Designing a minibinder against a PGAP1-like protein

The target was a PGAP1-like protein from Methylobacterium, represented by a sequence that may be just one of its domains.

Target sequence: MDDLILEYRLDDLWGYYEDADFRAAARARLRDALAAAASDTVLIAAHSMGGLIAYDVLRAAEADGTPMPRCDLVTLGAPLGLAELKLKLADEHGDLRVPAALAAWTNLMDRQDIATVGDDLAALYTPNAAGVRVRDVPVINAYRRPDGAENRHKSYGYLRTPEFARVVAGFLDAAA

Starting binder, 63 residues: MIIETIIKGDLGVARLILLFGSVILIPKSLKKKSDDKISDEEVQKDVNELVDEIEKLDPNGEF

A model of the two together, with the target as the first chain:
């Protein structure tokens, strides 16, 4: 296990949950961007902690009536299966339901990405009222740093997968 | 830090939002007008170009 990667991720998790002002600012930026597109259809591609923030924003919006666009979500190496995060999400939102605004949720995860260890998200997140459930899709993150070192968590490696391109194509081809 | 930018490409306009990790918003209404079905090859090419542009904004590889 890479100590540097683990240290960085723990600091990010700590900052999100411990610094309420930062958490509110991050959620507000994404909430406002989505609300401004409420009459559109949007694909949300969310990497790592971005997936946690997207889930929080979509669940909070359904609870408080903030208008949201119809959305597809694709998560990329998101830590939404980690036990501590599941407990915090269930505490805030009451359950682990797929957000109501989602028409689809595809979860791209490399099984060697430390952020995605644990059960598939389909087993953890319950379908929304429209019957949408997580579709877990294993991928290979082939990203290499300029020095040649492997980083299976890196956003670029997820974005370059043919599976991600397939999600984007499906979104763009679907009827509005 | 929260950084937002607009990325233009053949797929239309995407919005990158850096929020500890990253979130990319791709609105369907900004898709190029076309009657043709979008091929997987066209999408892969455009996604690779999008990632190339993101990497230029992230020279230290922190995204």
């Amino acid at each position: 296990m890479d100590d540097l990667i683990l240290e960085y991720r723990l600091d990010d998790l700590w900052g999100y949950y411990e610094d309420a002002d930062f958490r509110a600012a991050a959620r507000a930026r994404l909430r406002d961007a989505l609300a401004a597109a409420a009459s559109d259809t949007v694909l949300i591609a969310a990497h790592s902690m971005g997936g946690l923030i997207a889930y929080d924003v979509l669940r909070a919006a359904e609870a408080d009536g903030t208008p949201m666009p119809r959305c597809d979500l694709v998560t990329l190496g998101a830590p939404l299966g980690l036990a501590e995060l599941k407990l915090k999400l269930a505490d805030e939102h009451g359950d682990l339901r797929v957000p109501a605004a989602l028409a689809a949720w595809t979860n791209l995860m490399d099984r060697q990405d430390i952020a995605t260890v644990g059960d598939d998200l389909a087993a953890l997140y319950t379908p929304n009222a429209a019957g949408v459930r997580v579709r877990d899709v294993p991928v290979i993150n082939a990203y290499r740093r300029p020095d040649g070192a492997e980083n299976r968590h890196k956003s670029y490696g997820y974005l370059r997968t043919p599976e991600f391109a397939r999600v984007v194509a499906g979104f763009l081809d679907a009827a509005a | 830090m929260i950084i937002e930018t607009i990325i233009k490409g053949d797929l239309g306009v995407a919005r990158l939002i850096l929020l500890f990790g990253s979130v990319i918003l791709i609105p369907k209404s900004l898709k190029k007008k076309s009657d043709d079905k979008i091929s997987d090859e066209e999408v892969q090419k455009d996604v690779n170009e999008l990632v190339d542009e993101i990497e230029k904004l992230d020279p230290n590889g922190e995204f």

The site centred on the target's strand from V42 to H47. On one side lay a largely nonpolar helical surface including A26, L30, L34 and I53, and on the other a stretch from Y156 to L172. The starting binder paired its third strand with the target's through backbone hydrogen bonds and laid its helix along the second surface, where binder D40, D52 and E55 met the target's R166 and R160. All structures and binding outcomes here came from computation, not measurement. Each variant was compared with the parent sequence, the best design up to that point.

The first variant combined D10F and F20K, and the modelled interaction stayed about the same. In a binder loop, F20 had rested against the target's D12, G15, Y16, F22 and M49. Lysine instead touched D12 and hydrogen-bonded to Y8, while binder F10 only grazed the target's L159. Polar contacts may have made up for the lost aromatic packing.

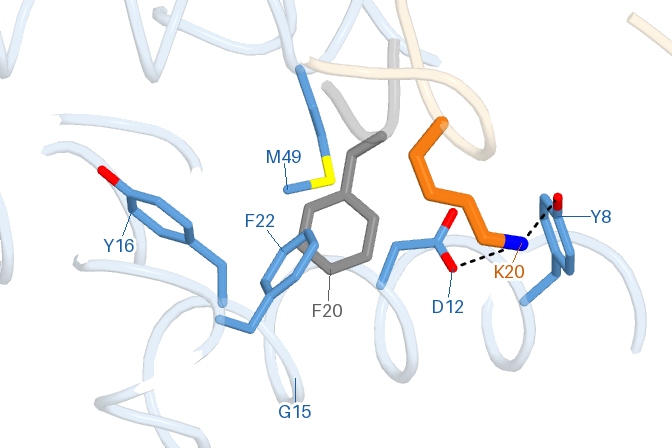
F20K near target Y8, D12, Y16, F22 and M49, with the old side chain gray, the new one orange and target residues blue. In every panel, a dashed line is a polar contact in that particular model; only those that persist from model to model count as bonds in the text.

V23S brought a predicted loss. This valine, on the binder's pairing strand, had packed against the target's G50, whereas serine only brushed that area. Binder N48 also lost its hydrogen bond to target R160. A hydroxyl was probably a poor replacement for a methyl group facing a nonpolar surface.

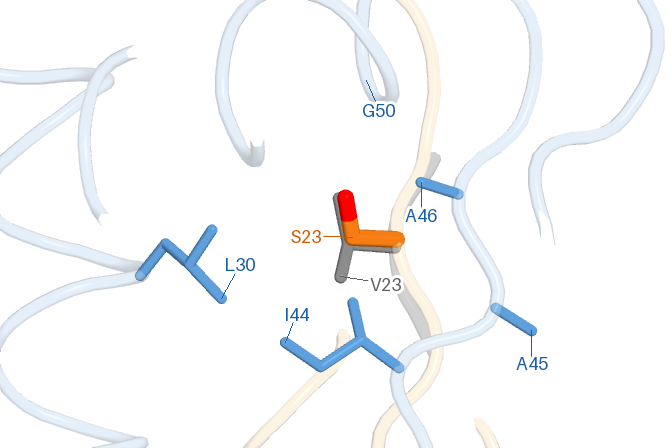
V23S with target L30, I44, A45, A46 and G50.

With Q44Y, predicted binding was essentially unchanged. On the binder's helix, glutamine had touched the target's A165, and tyrosine extended that contact to T161 and P162. Covering more surface did not by itself help, and the parent sequence was kept.

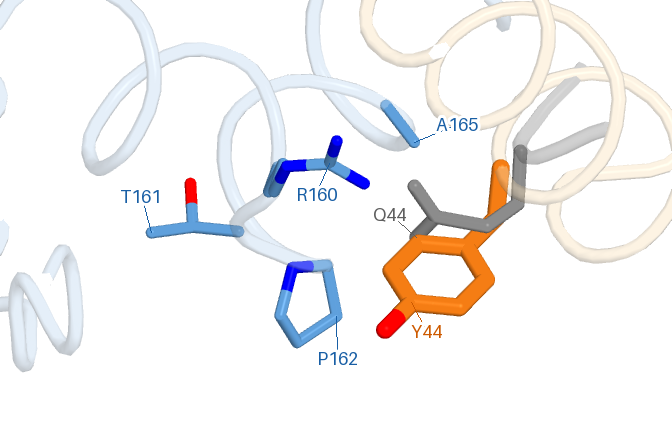
Q44Y with target R160, T161, P162 and A165.

F20S also made little predicted difference. Serine stayed near the target's D12, F22 and M49 but no longer reached G15 or Y16. Despite its broad contacts, the binder's phenylalanine appeared dispensable.

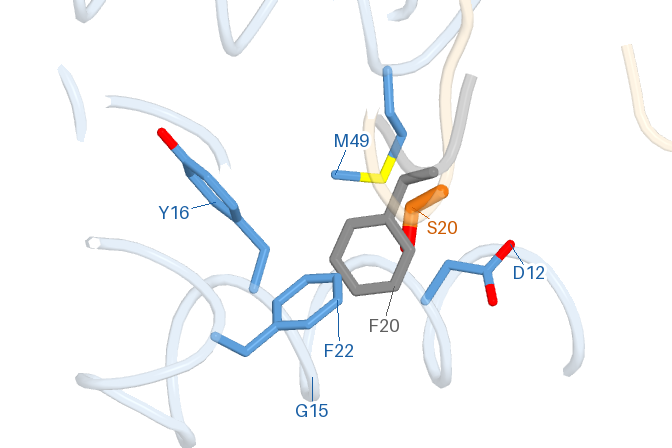
F20S with target D12, G15, Y16, F22 and M49.

When I26E and E55P came together, the modelled interaction got weaker. Binder I26 had packed on the target's L43 and paired with its backbone, but glutamate held no steady contact, and the pose shifted. Proline at binder position 55 still touched target Y156 but gave up the salt bridge to R160. Either a charge on the nonpolar strand or a proline in the helix could have been responsible.

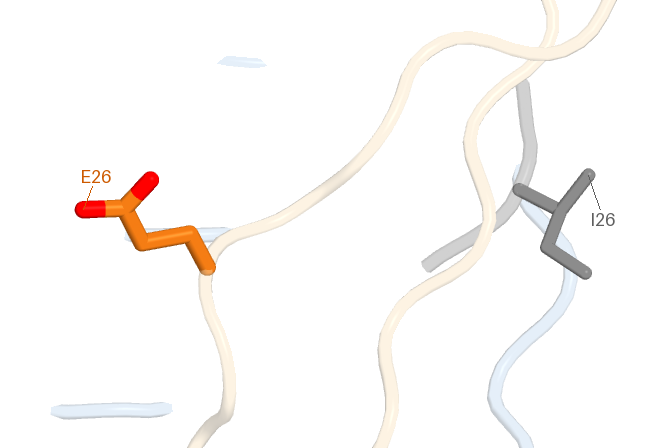
I26E, with the old binder laid onto the new pose and no target residue close enough to draw.

K37R left the modelled interaction about where it was. In a binder loop, lysine had scarcely reached the target's D173, and arginine formed a salt bridge with it. Such a pair may add little when both charges are already well served by water.

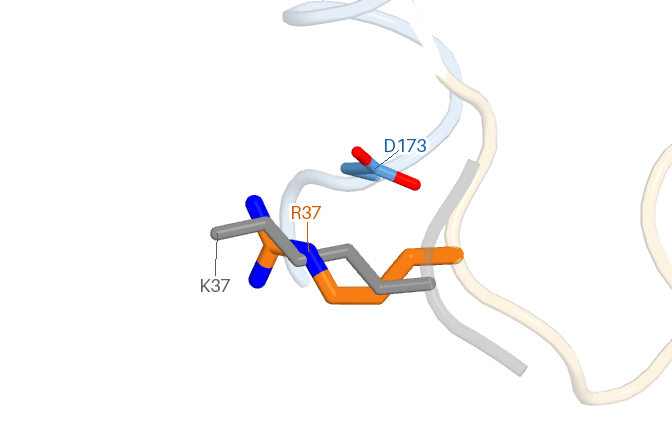
K37R with target D173.

Pairing L11M with F63V gave neither a predicted gain nor a loss. Methionine dropped the contact that binder L11 had made with target L172. At the binder's C-terminus, valine lost the packing on target Y156 but kept the backbone hydrogen bond to K154. Neither original side chain seemed essential in this pose.

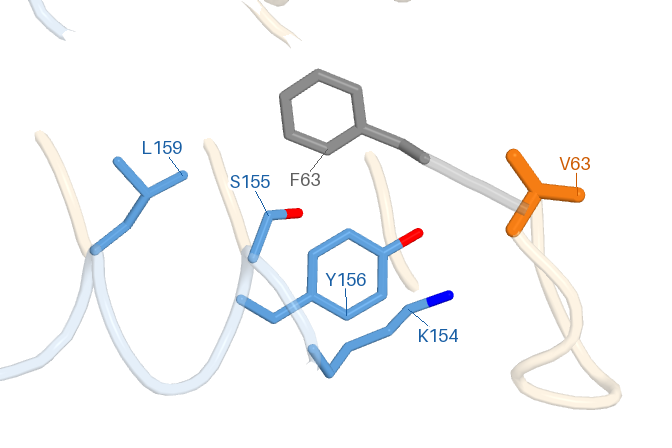
F63V with target K154, S155, Y156 and L159.

Next came L19Y with P27L, and the modelled interaction got stronger. On the binder's second strand, tyrosine kept leucine's packing on target A26 and I53 and added a hydrogen bond to the backbone of A26. Binder P27 had made only glancing contacts, but leucine packed on the target's L43 and F171 and paired with the backbone of L43.

The pose shifted as well. Binder L27 took the backbone partner that had belonged to I26, and V23 took the one that had belonged to S22, target H47. The strand had apparently slid by one residue, turning binder I24 and I26 toward the surface around target L30. Proline has no amide hydrogen to donate, so replacing it may have allowed this pairing, though neither substitution was tested alone. Both entered the parent sequence.

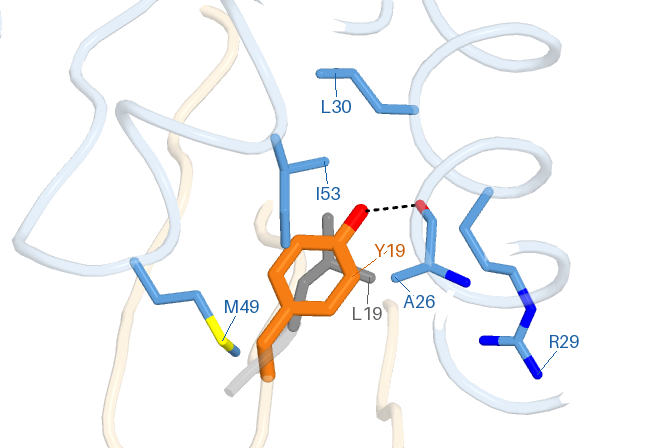
L19Y with target A26, R29, L30, M49 and I53.

D10F on its own produced no appreciable predicted change. Neither aspartate nor phenylalanine at this binder loop position held a steady contact with the target, so the ring had nothing to pack against.

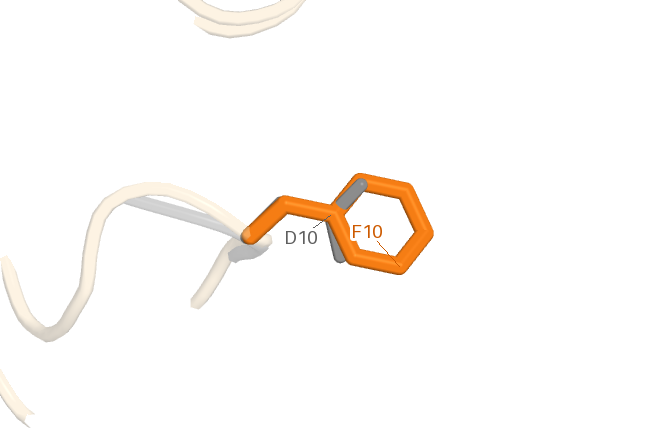
D10F, with no target residue close enough to draw.

For V23G, the result was a predicted gain. Glycine kept the backbone hydrogen bond to target H47, which had been valine's only steady contact in the shifted pose. Binder Y19 and F20 gained packing on target F22, and binder F63 on H47, while a few other contacts were lost. Removing the side chain may have let the neighbours settle more favourably. The earlier serine had been tried before the strand slid, when this position faced target G50 and had a different job. G23 was carried forward.

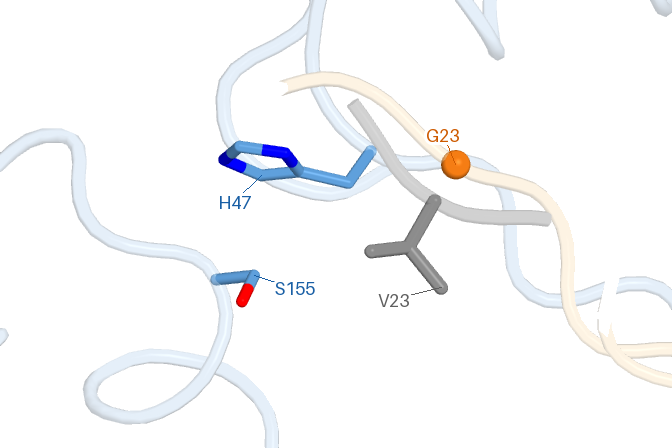
V23G with target H47 and S155.

The combination of I24L and E55Y made the modelled interaction much weaker. Binder I24 had nestled among the target's L30, A46, G50 and I53, but leucine made only marginal contact. Tyrosine at binder position 55 stayed on target Y156 without the salt bridge to R160. Isoleucine's branching close to the backbone may have suited both the strand and the pocket, but the lost charge pair could also have contributed.

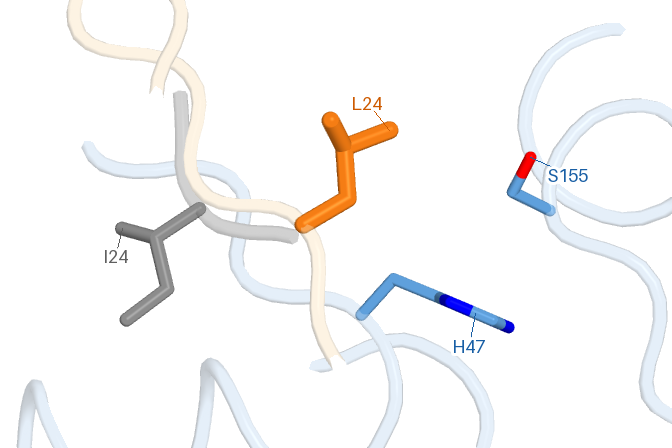
I24L, with the old binder laid onto the new pose and target H47 and S155 drawn.

Y19W with I24W gave a large predicted loss. Tryptophan at binder position 19 touched only target R29, giving up tyrosine's packing on F22, A26 and I53 and its hydrogen bond. At binder position 24, the ring lay against target R29, L30, A33 and A46, away from G50 and I53. The pose shifted, and binder I2 lost its contacts with target F22, A25 and A26. One or both rings were probably too bulky for the original fit.

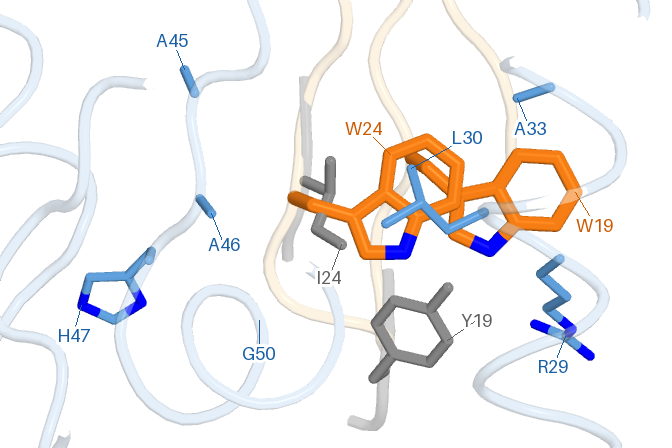
I24W and Y19W with target R29, L30, A33, A45, A46, H47 and G50.

G12L together with F20K strengthened the modelled interaction. On the binder's second strand, G12 had made no steady contact, and leucine now packed on the target's V168. Binder L11 moved from V168 to L172, and binder L25 gained packing on target A45 and L159. Lysine at binder position 20 lost the contact with target F22 and only skimmed D12 and M49. The added nonpolar packing was a plausible explanation, but the two substitutions were not separated, and both joined the parent sequence.

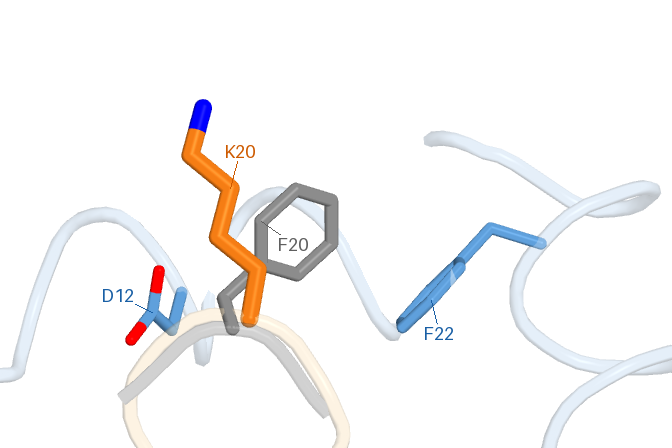
F20K with target D12 and F22.

Under I24G and V51R, predicted binding fell sharply. Glycine lost all the packing that binder I24 had made around target L30 and I53. On the binder's helix, V51 had touched the target's Y156, L159 and R160, whereas arginine lost Y156 and put a positive charge beside R160. The pose shifted. An emptied pocket and charge repulsion could each have done damage.

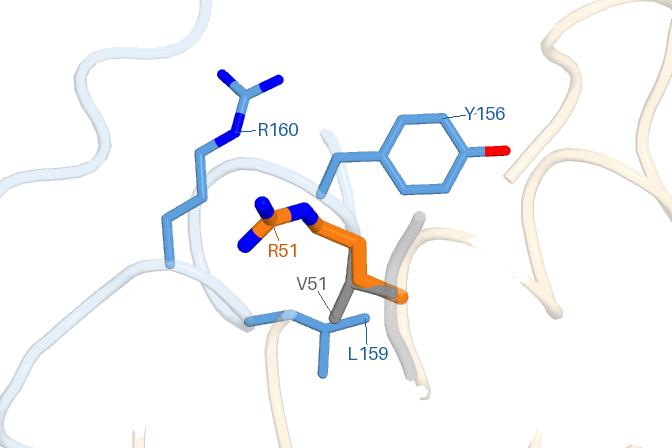
V51R with target Y156, L159 and R160.

E62Q was about neutral in the prediction. Near the binder's C-terminus, glutamate and glutamine alike made only faint contact with the target's K154, so the charge apparently mattered little.

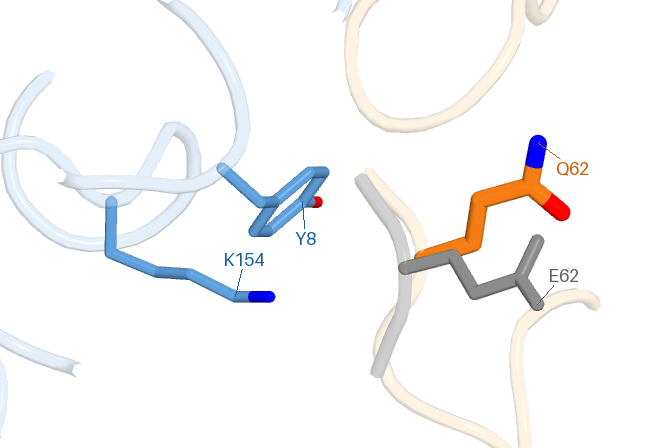
E62Q with target Y8 and K154.

After K20R, the modelled interaction was much as before. Where the binder's lysine had made little contact, arginine formed a salt bridge with target D19 and packed on F22. This loop position again appeared tolerant, and lysine stayed.

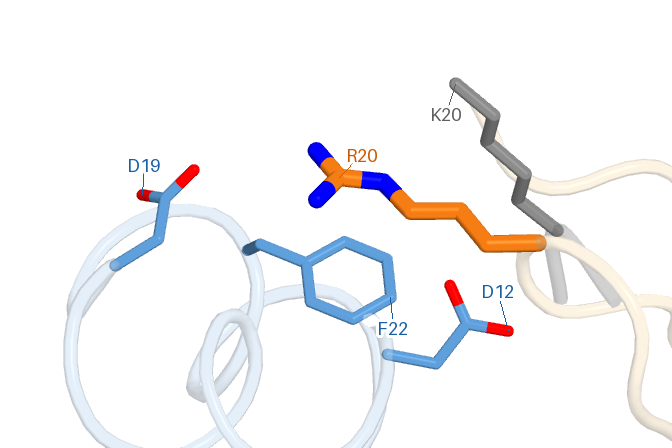
K20R with target D12, D19 and F22.

I26W caused a large predicted loss. Binder I26 had fitted against the target's L30, L34 and V42. Tryptophan kept V42 and reached A33, A37 and I44, but lost both leucines. Since this substitution came alone, it suggested that the pocket needed a side chain of the right shape, and that bulk was no substitute.

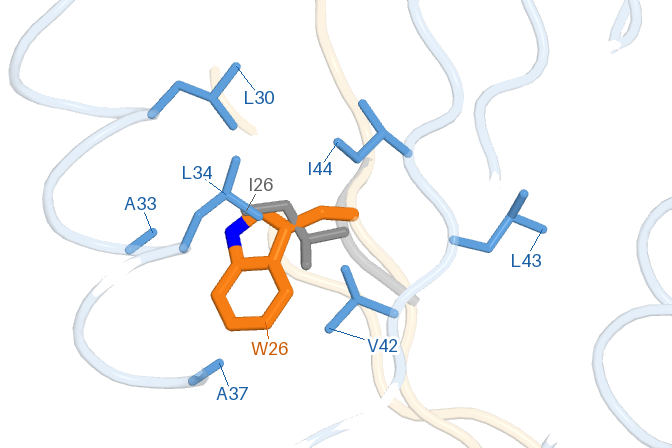
I26W with target L30, A33, L34, A37, V42, L43 and I44.

The best design overall carried G12L, L19Y, F20K, V23G and P27L. Its modelled interaction was far stronger than that of the starting binder, and its interface was predicted with confidence.

Final sequence: MIIETIIKGDLLVARLILYKGSGILILKSLKKKSDDKISDEEVQKDVNELVDEIEKLDPNGEF

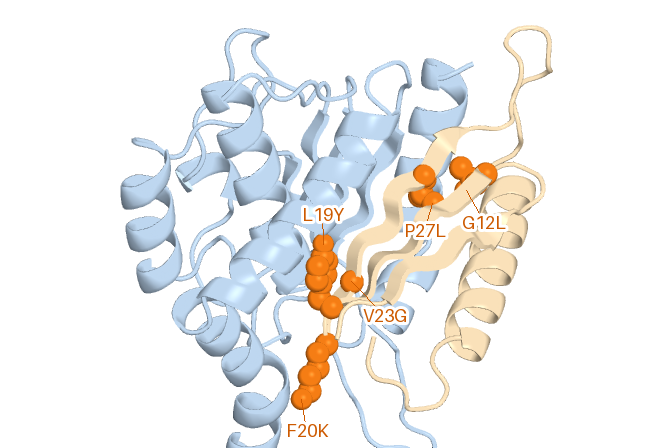
The final complex, with the target pale blue, the binder pale orange and side chains that differ from the start shown as orange spheres.

Taken together, the predictions favored a binder strand whose positions 23, 25 and 27 paired with the backbones of target H47, A45 and L43. In that register they favored glycine at 23 and isoleucines at 24 and 26, facing the nonpolar surface around target L30. The evidence was most direct for 23 and 26, since every change at 24 came with another substitution. The best model also had binder Y19 packing on and hydrogen-bonding to target A26, with binder L12 on target V168.

Along the binder's helix, the favored design kept valines at 43, 47 and 51 against the target's nonpolar side chains, and acidic residues at 40, 52 and 55 opposite target R166 and R160. Binder positions 10, 20, 37, 44 and 62 tolerated the changes tried, and extra salt bridges from loops brought no predicted gain. The predictions argued against tryptophan at 26 and, less directly, against reshaping the side chain at 24, placing proline or charge in the middle of the pairing strand, giving up the glutamate at 55, or setting a positive charge beside the target's R160.